Researcher: The target is a bacterial protein containing a His/Gly/Thr/Pro-type tRNA ligase C-terminal domain.

Its sequence is: LGVERLFLSIVTEAYDEEELVSTDKNGNEKKETRTVMHFHPALAPYKAAVLPLVKKLTPKAEEVYDMLSKKFMVDFDEAGTIGKRYRRQDEIGTPFCITYDFDTLEKDNCVTVRDRDTMQQERVAIDDLVAYLEAKIQF

The starting 90-residue minibinder is: SKEERERRRLRRLFNRFEHEFNKFYKHEEKEAEEYKKEGKEEEYKEKKKILKILKNVFKIIENAYKKGRRKGQFEQVEEVLEVYLKALLN

Folding the sequences together gives this model.
């Protein structure tokens, strides 16, 4: 009975709801609820998602996606604003979003890595991404 | 081919995961109905919320399986499925 509930424990411990507060056009407070799955990275179905900032960058972002896909379950999300994409990935429990931008292409060959739980972002060189993710995934 | 064998192995693993998930889900549904019959409205409402979360997680795993299988990510998908299958059996 208790042992049969490990799946339930994983799911219920990961599940969280965020309250988002905004103001409608009439000045009234509007509240929305968002789902976040806080899977430990080792348990997350996708370990990361690769996000081209704009569709023009998609071919280059796909190169990063293909490289990471050889080692990790990785999603690719090019629809909508970056914020909407973060939200979608939070809902499915992806711990890291990796954004390919114009600075990546033109300047530093680094991507922005966003942490699901802290929402903090850092620049990580593409050549370091595999090691970065491996360090985060371990139990 | 090796790839075909890996795809078949992964399909069988997913089918086993789906089977065990459906058994677990059905058991949880029966518990919800018992709460309802006993007039335990708050317990019933909470169990129904949990059932929605369980379905959502199944869908997340199913979608990852389909995409990973298509992309040839057999080992990566297998690891995820084995973890969750073990969690369903324990």
């Amino acid at each position: 009975l208790g042992v049969e509930r490990l799946f339930l424990s994983i799911v219920t411990e990961a599940y969280d709801e965020e309250e988002l507060v905004s103001t409608d056009k009439n000045g009234n407070e509007k509240k929305e609820t968002r789902t976040v799955m806080h899977f430990h990275p080792a348990l997350a179905p996708y370990k990361a998602a690769v996000l081209p900032l704009v569709k023009k960058l998609t071919p280059k972002a796909e190169e990063v996606y293909d490289m990471l896909s050889k080692k990790f379950m990785v999603d690719f999300d090019e629809a909508g604003t970056i914020g909407k994409r973060y939200r979608r990935q939070d809902e499915i429990g992806t711990p890291f979003c990796i954004t390919y931008d114009f600075d990546t292409l033109e300047k530093d060959n680094c991507v922005t890595v966003r942490d699901r739980d802290t929402m903090q972002q850092e620049r990580v060189a593409i050549d370091d991404l595999v090691a970065y993710l491996e360090a985060k995934i371990q139990f | 081919s090796k790839e075909e064998r890996e795809r078949r192995r992964l399909r069988r693993l997913f089918n086993r995961f789906e089977h065990e998930f459906n058994k677990f889900y059905k058991h949880e549904e029966k518990e919800a109905e018992e709460y309802k019959k006993e007039g335990k409205e708050e317990e019933y409402k909470e169990k129904k919320k949990i059932l929605k979360i369980l379905k959502n997680v199944f869908k997340i795993i199913e979608n990852a399986y389909k995409k990973g299988r298509r992309k040839g990510q057999f080992e990566q998908v297998e690891e995820v499925l084995e973890v969750y299958l073990k969690a369903l059996l324990n």

What is the site like?

Modeller: A hydrophobic stretch runs from target F7 and V11 past L43 and P45 to Y46 and M73, with charged residues at its edges. Three binder helices cover it. None of these binders has been made or assayed; structures and outcomes alike are computed.

Researcher: Call the best design so far the template. Suppose someone swaps in I60R/N63V. Is that an upgrade?

Modeller: No, a large predicted downgrade. Binder I60 rests on target P45 and I92, whereas arginine keeps only I92. Position 63 grazes target Y46 either way. A long, charged side chain may suit this nonpolar spot poorly.

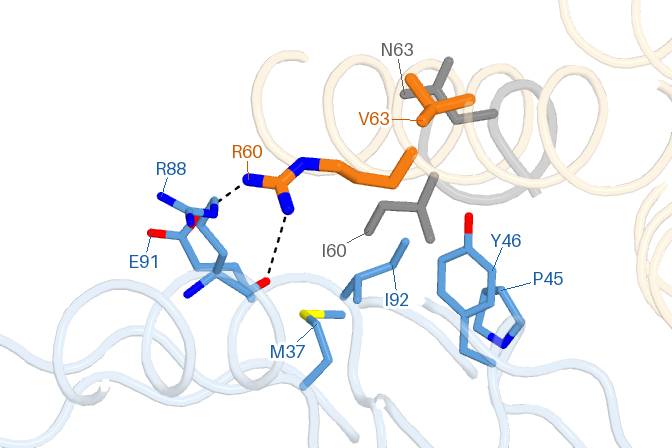
I60R/N63V near target P45, Y46 and I92, with old side chains gray, new ones orange and target residues blue. Throughout, dashed lines are the polar contacts of just the one model drawn; the text goes by what most predictions agree on, which may be fewer bonds.

Researcher: Up, down or flat: how does E28A/I60M/A87V affect binding?

Modeller: Flat, as modelled. Binder position 28 loses its salt bridge to target R5, and 60 loses target P45. Valine at 87 reaches target I10 but gives up a backbone hydrogen bond with F7. These changes may be minor or may cancel.

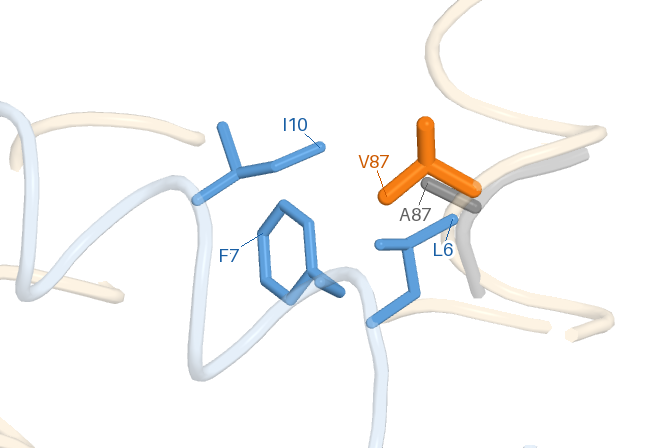
A87V beside target L6, F7 and I10.

Researcher: Would you keep K47E/A87Y/N90Y or drop it?

Modeller: Drop it; predicted binding suffers. Tyrosine at 87 adds target I10 and L43, but backbone hydrogen bonds from binder 87 and 90 to target F7 and E4 disappear. Position 47 makes no lasting contact either way. Extra bulk may unseat the end of helix 3.

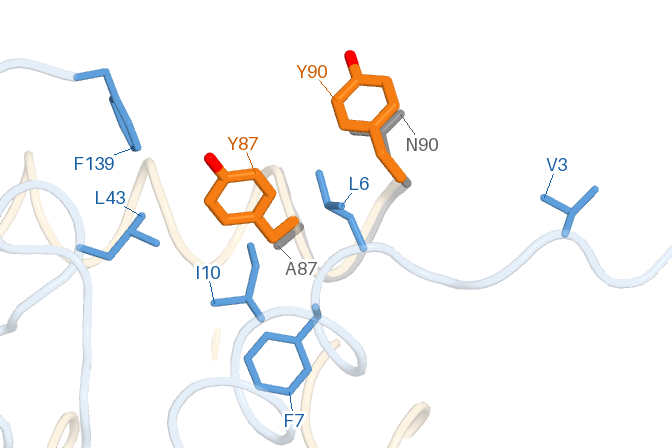
A87Y/N90Y with target L6, F7, I10 and L43.

Researcher: Should A64L/V80M/N90S bind worse than the template?

Modeller: Yes, far worse by prediction. Leucine at 64 trades target Y46 for P45 and M73, while the other two positions keep their partners. Binder V57 also loses target F39. Crowding at 64 is plausible, though this trial doesn't isolate it.

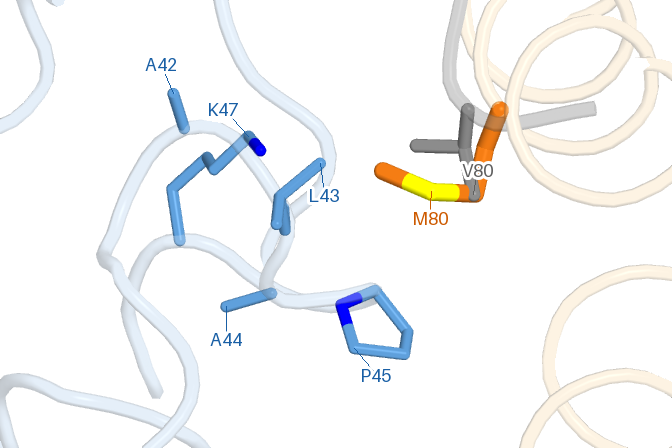
V80M near target L43, A44 and P45.

Researcher: Give me a call on H27A/L88D: keep, cut or indifferent?

Modeller: Cut; computed binding worsens. Binder H27 only brushes target R5, so alanine removes little. Binder L88, however, lies against target F7, and aspartate replaces that hydrophobic contact with a negative charge near target E4, probably an unfavorable pairing.

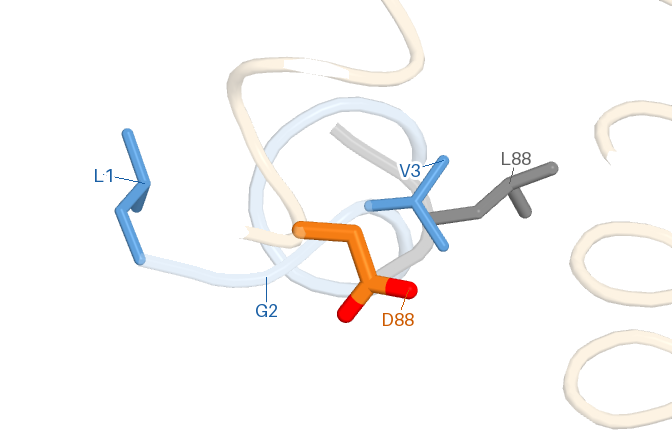
L88D near target L1, G2 and V3, with the old binder overlaid on the new pose.

Researcher: Would F21N/V77A/L88I be an upgrade?

Modeller: No, more of a wash in the predictions. Binder 21 and 77 nearly let go of target F7 and M73, respectively, while isoleucine at 88 still covers F7. Those two losses seem tolerable in this combination.

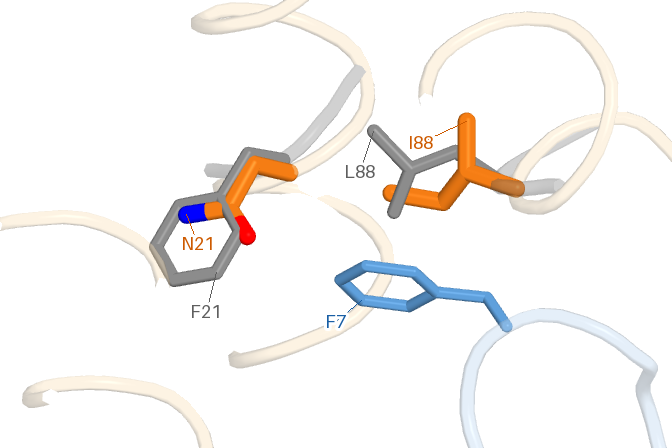
L88I and F21N around target F7.

Researcher: Up, down or flat for I61F/Q76Y/A87L?

Modeller: Down, by prediction. Binder F61 gains packing against target P45, and binder L87 reaches target I10 but loses the backbone bond with F7. Tyrosine at 76 gives up glutamine's hydrogen bond to target S69 and its contacts with F72 and M73. The larger side chains may disturb more than they add.

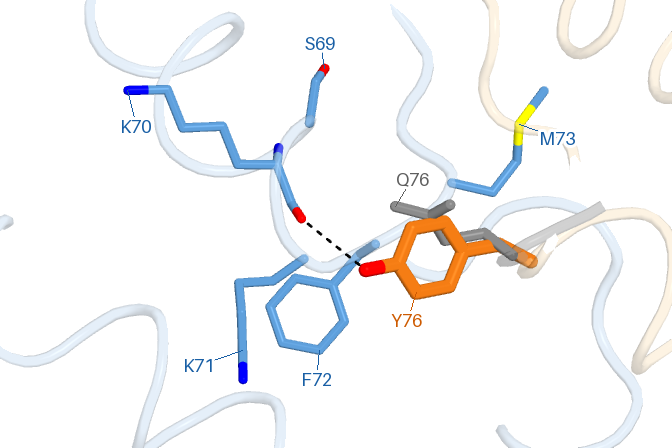
Q76Y alongside target S69 through M73.

Researcher: Keep or drop E28L/V77A?

Modeller: Either way; expected binding hardly shifts. The salt bridge to target R5 and most of position 77's contact with target M73 go again, suggesting neither is essential, though new contacts around target F7 and L8 may compensate.

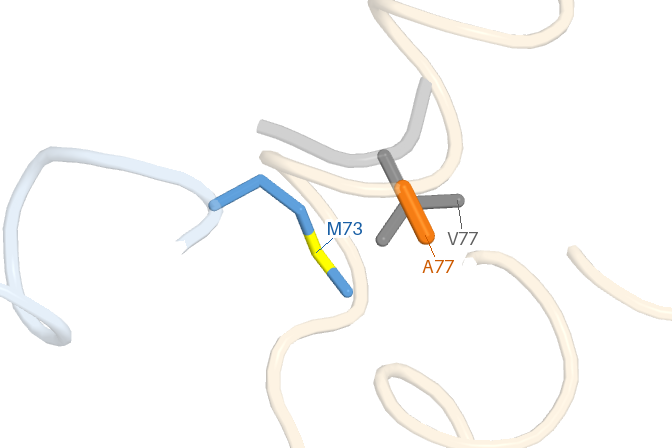
V77A beside target M73.

Researcher: Should I53L/L54Y/N90F bind worse than the template?

Modeller: No, about the same as modelled. Binder L53 adds target M37 and binder Y54 adds target L8, while position 90 loses its backbone bond to target E4. The broader packing brings no net benefit here.

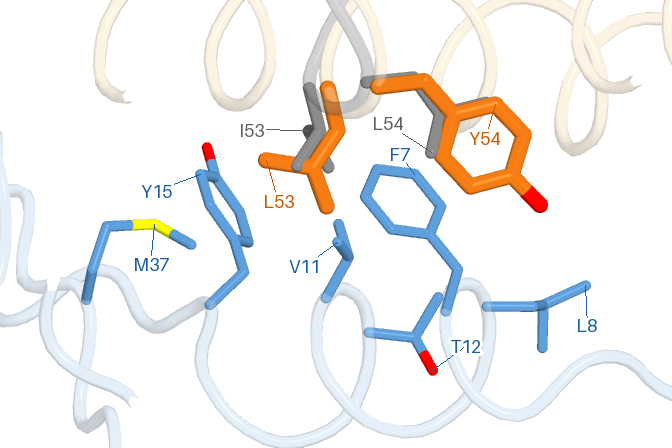
I53L/L54Y with target F7, L8, V11, Y15 and M37.

Researcher: Keep, cut or indifferent on K67R/Q73E?

Modeller: Cut; predicted binding weakens. Arginine preserves the salt bridge to target D75 and adds contact with Y46. Glutamate at 73 loses hydrogen bonds to the backbone of target S69 and F72, and most contact with M73. Unlike glutamine, it cannot donate to backbone carbonyls, and its charge may sit poorly there.

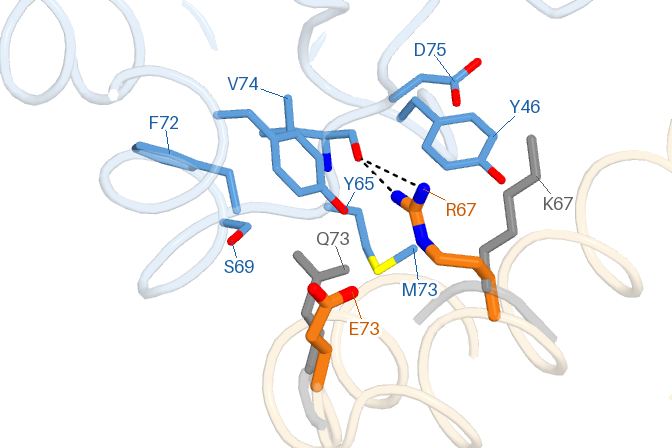
K67R/Q73E with target Y46, S69, F72, M73 and D75.

Researcher: Suppose E31I/A64V/L88K goes in. An upgrade?

Modeller: No, a steep computed downgrade. Binder 31 loses its salt bridge to target R5, and lysine at 88 leaves target F7. Valine at 64 touches target P45 and M73 as well as Y46. Bulk at 64 and charge at 88 are both suspects again.

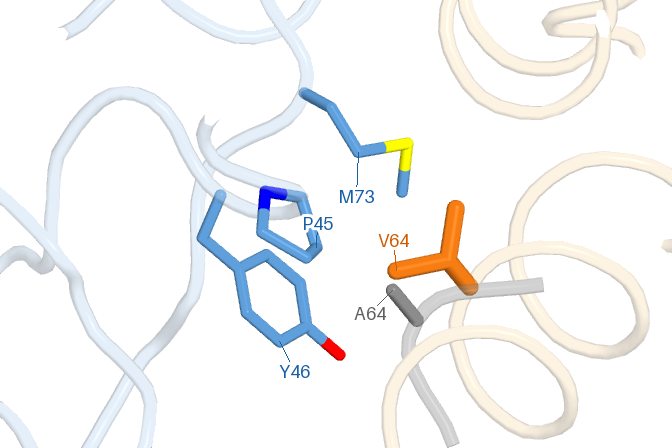
A64V among target P45, Y46 and M73.

Researcher: Up, down or flat with I60T/K67Q?

Modeller: Up in predicted binding, so this becomes the template. Glutamine exchanges the salt bridge with target D75 for hydrogen bonds to Y46, Y65 and the V74 backbone, and lies against M73. Threonine retains target P45 and I92 and adds Y46. A neutral amide may suit these tyrosines better than lysine does, but the mutations share the credit.

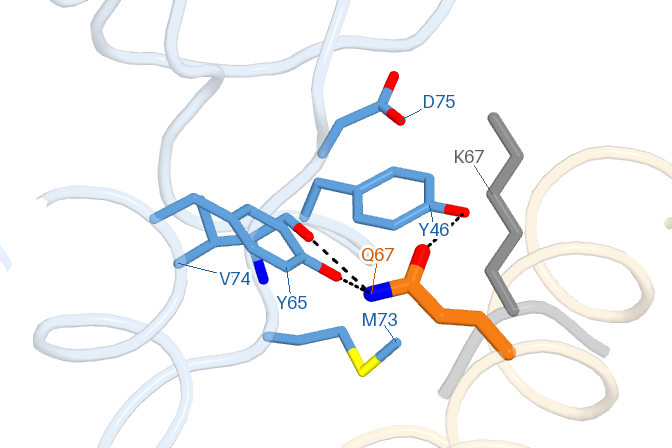
K67Q with target Y46, Y65, M73, V74 and D75.

Researcher: Would you keep T60K/N63D?

Modeller: Drop it; modelled binding suffers. Lysine forms a salt bridge to target D75 but loses P45, while position 63 still only skims target Y46. Farther off, binder F21 and K49 lose target F7 and Y15. As with arginine, a long cation at 60 may shift the fit.

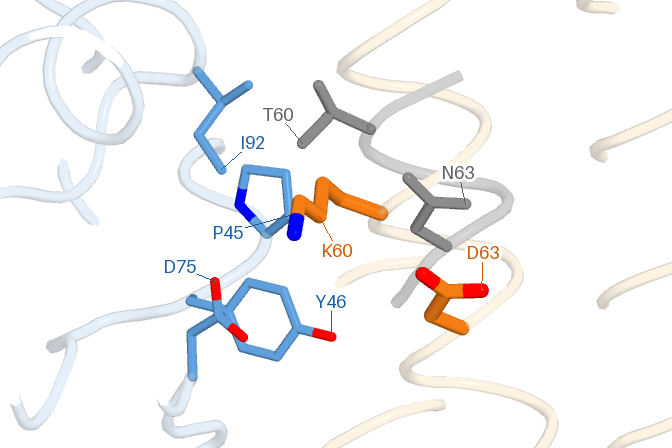
T60K/N63D near target P45, Y46, D75 and I92.

Researcher: Should L54F/V83I/Y84W bind worse than the template?

Modeller: No, it is predicted to bind better, and all three mutations carry forward. Tryptophan keeps tyrosine's packing on target F7 and L43 and its hydrogen bond to the L43 backbone, then adds I10, V11 and F39. Binder 54 and 83 keep their partners. The larger ring probably fills this hydrophobic patch better, although its effect isn't isolated.

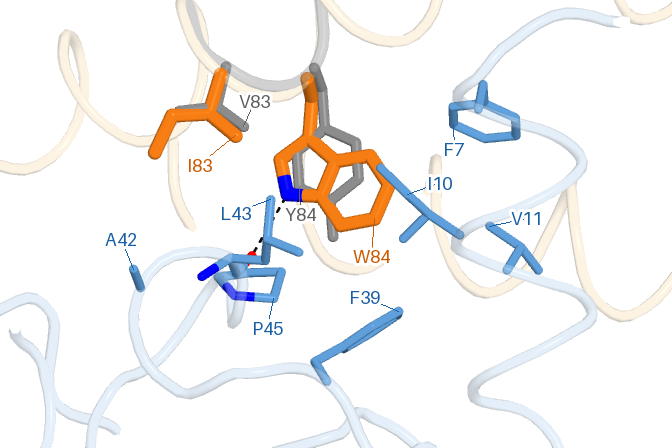
Y84W and V83I with target F7, I10, V11, F39 and L43.

Researcher: Your call on V57A/T60V/L88A: keep, cut or indifferent?

Modeller: Cut; expected binding worsens sharply. Alanine at 57 loses target F7 and V11, and alanine at 88 scarcely reaches F7. Valine at 60 keeps threonine's partners but lacks its hydroxyl. Uncovering the hydrophobic patch is a likely cost.

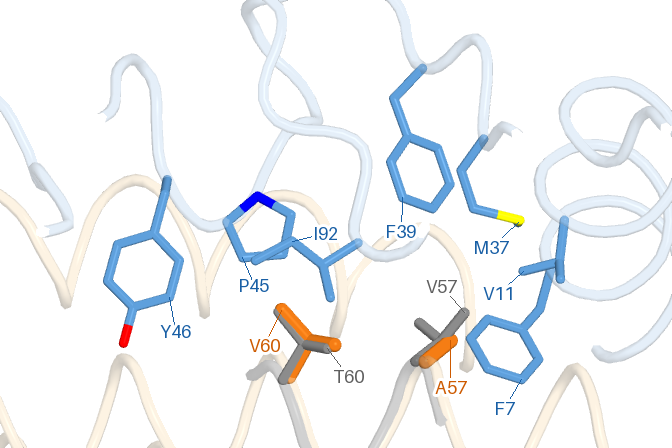
T60V and V57A with target F7, V11, P45, Y46 and I92.

Researcher: Would swapping in G68H/V77F be an upgrade?

Modeller: No, a predicted downgrade. Histidine settles against target M73, which glycine hardly touches, and phenylalanine adds target P45. Meanwhile binder Q67 loses target M73 and its hydrogen bonds to Y65 and V74. The rings may displace that glutamine.

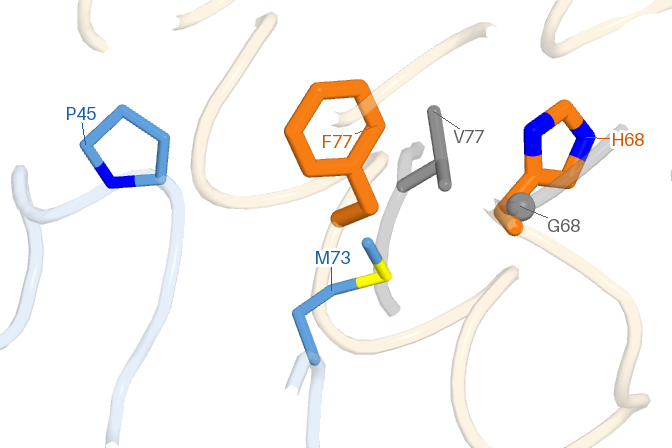
V77F and G68H beside target P45 and M73.

Researcher: Which design is best overall?

Modeller: The one carrying L54F/I60T/K67Q/V83I/Y84W, which has a confidently modelled interface and is predicted to bind better than the start.

Its sequence is: SKEERERRRLRRLFNRFEHEFNKFYKHEEKEAEEYKKEGKEEEYKEKKKILKIFKNVFKTIENAYKQGRRKGQFEQVEEVLEIWLKALLN

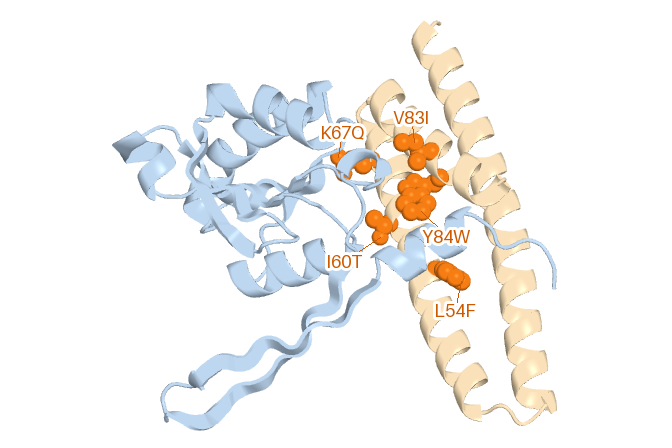
The final complex, with the target pale blue, the binder pale orange and side chains that differ from the start as orange spheres.

Researcher: What does this target want from a binder?

Modeller: The predictions favor hydrophobic cover over target F7, V11 and L43, from aromatic binder F54 and W84 and aliphatic V57, I83 and L88. Toward target Y46 and M73, they favor compact binder T60 and A64, with neutral hydrogen-bonding glutamines at 67, 73 and 76. Salt bridges to target R5 look dispensable.

They disfavor long cations at binder 60, anything larger than alanine at 64, bulky residues at 87, paired rings at 68 and 77, charge at 73 or 88, and trimming 57 and 88 together. Every trial combines mutations, so each single-position preference remains an inference.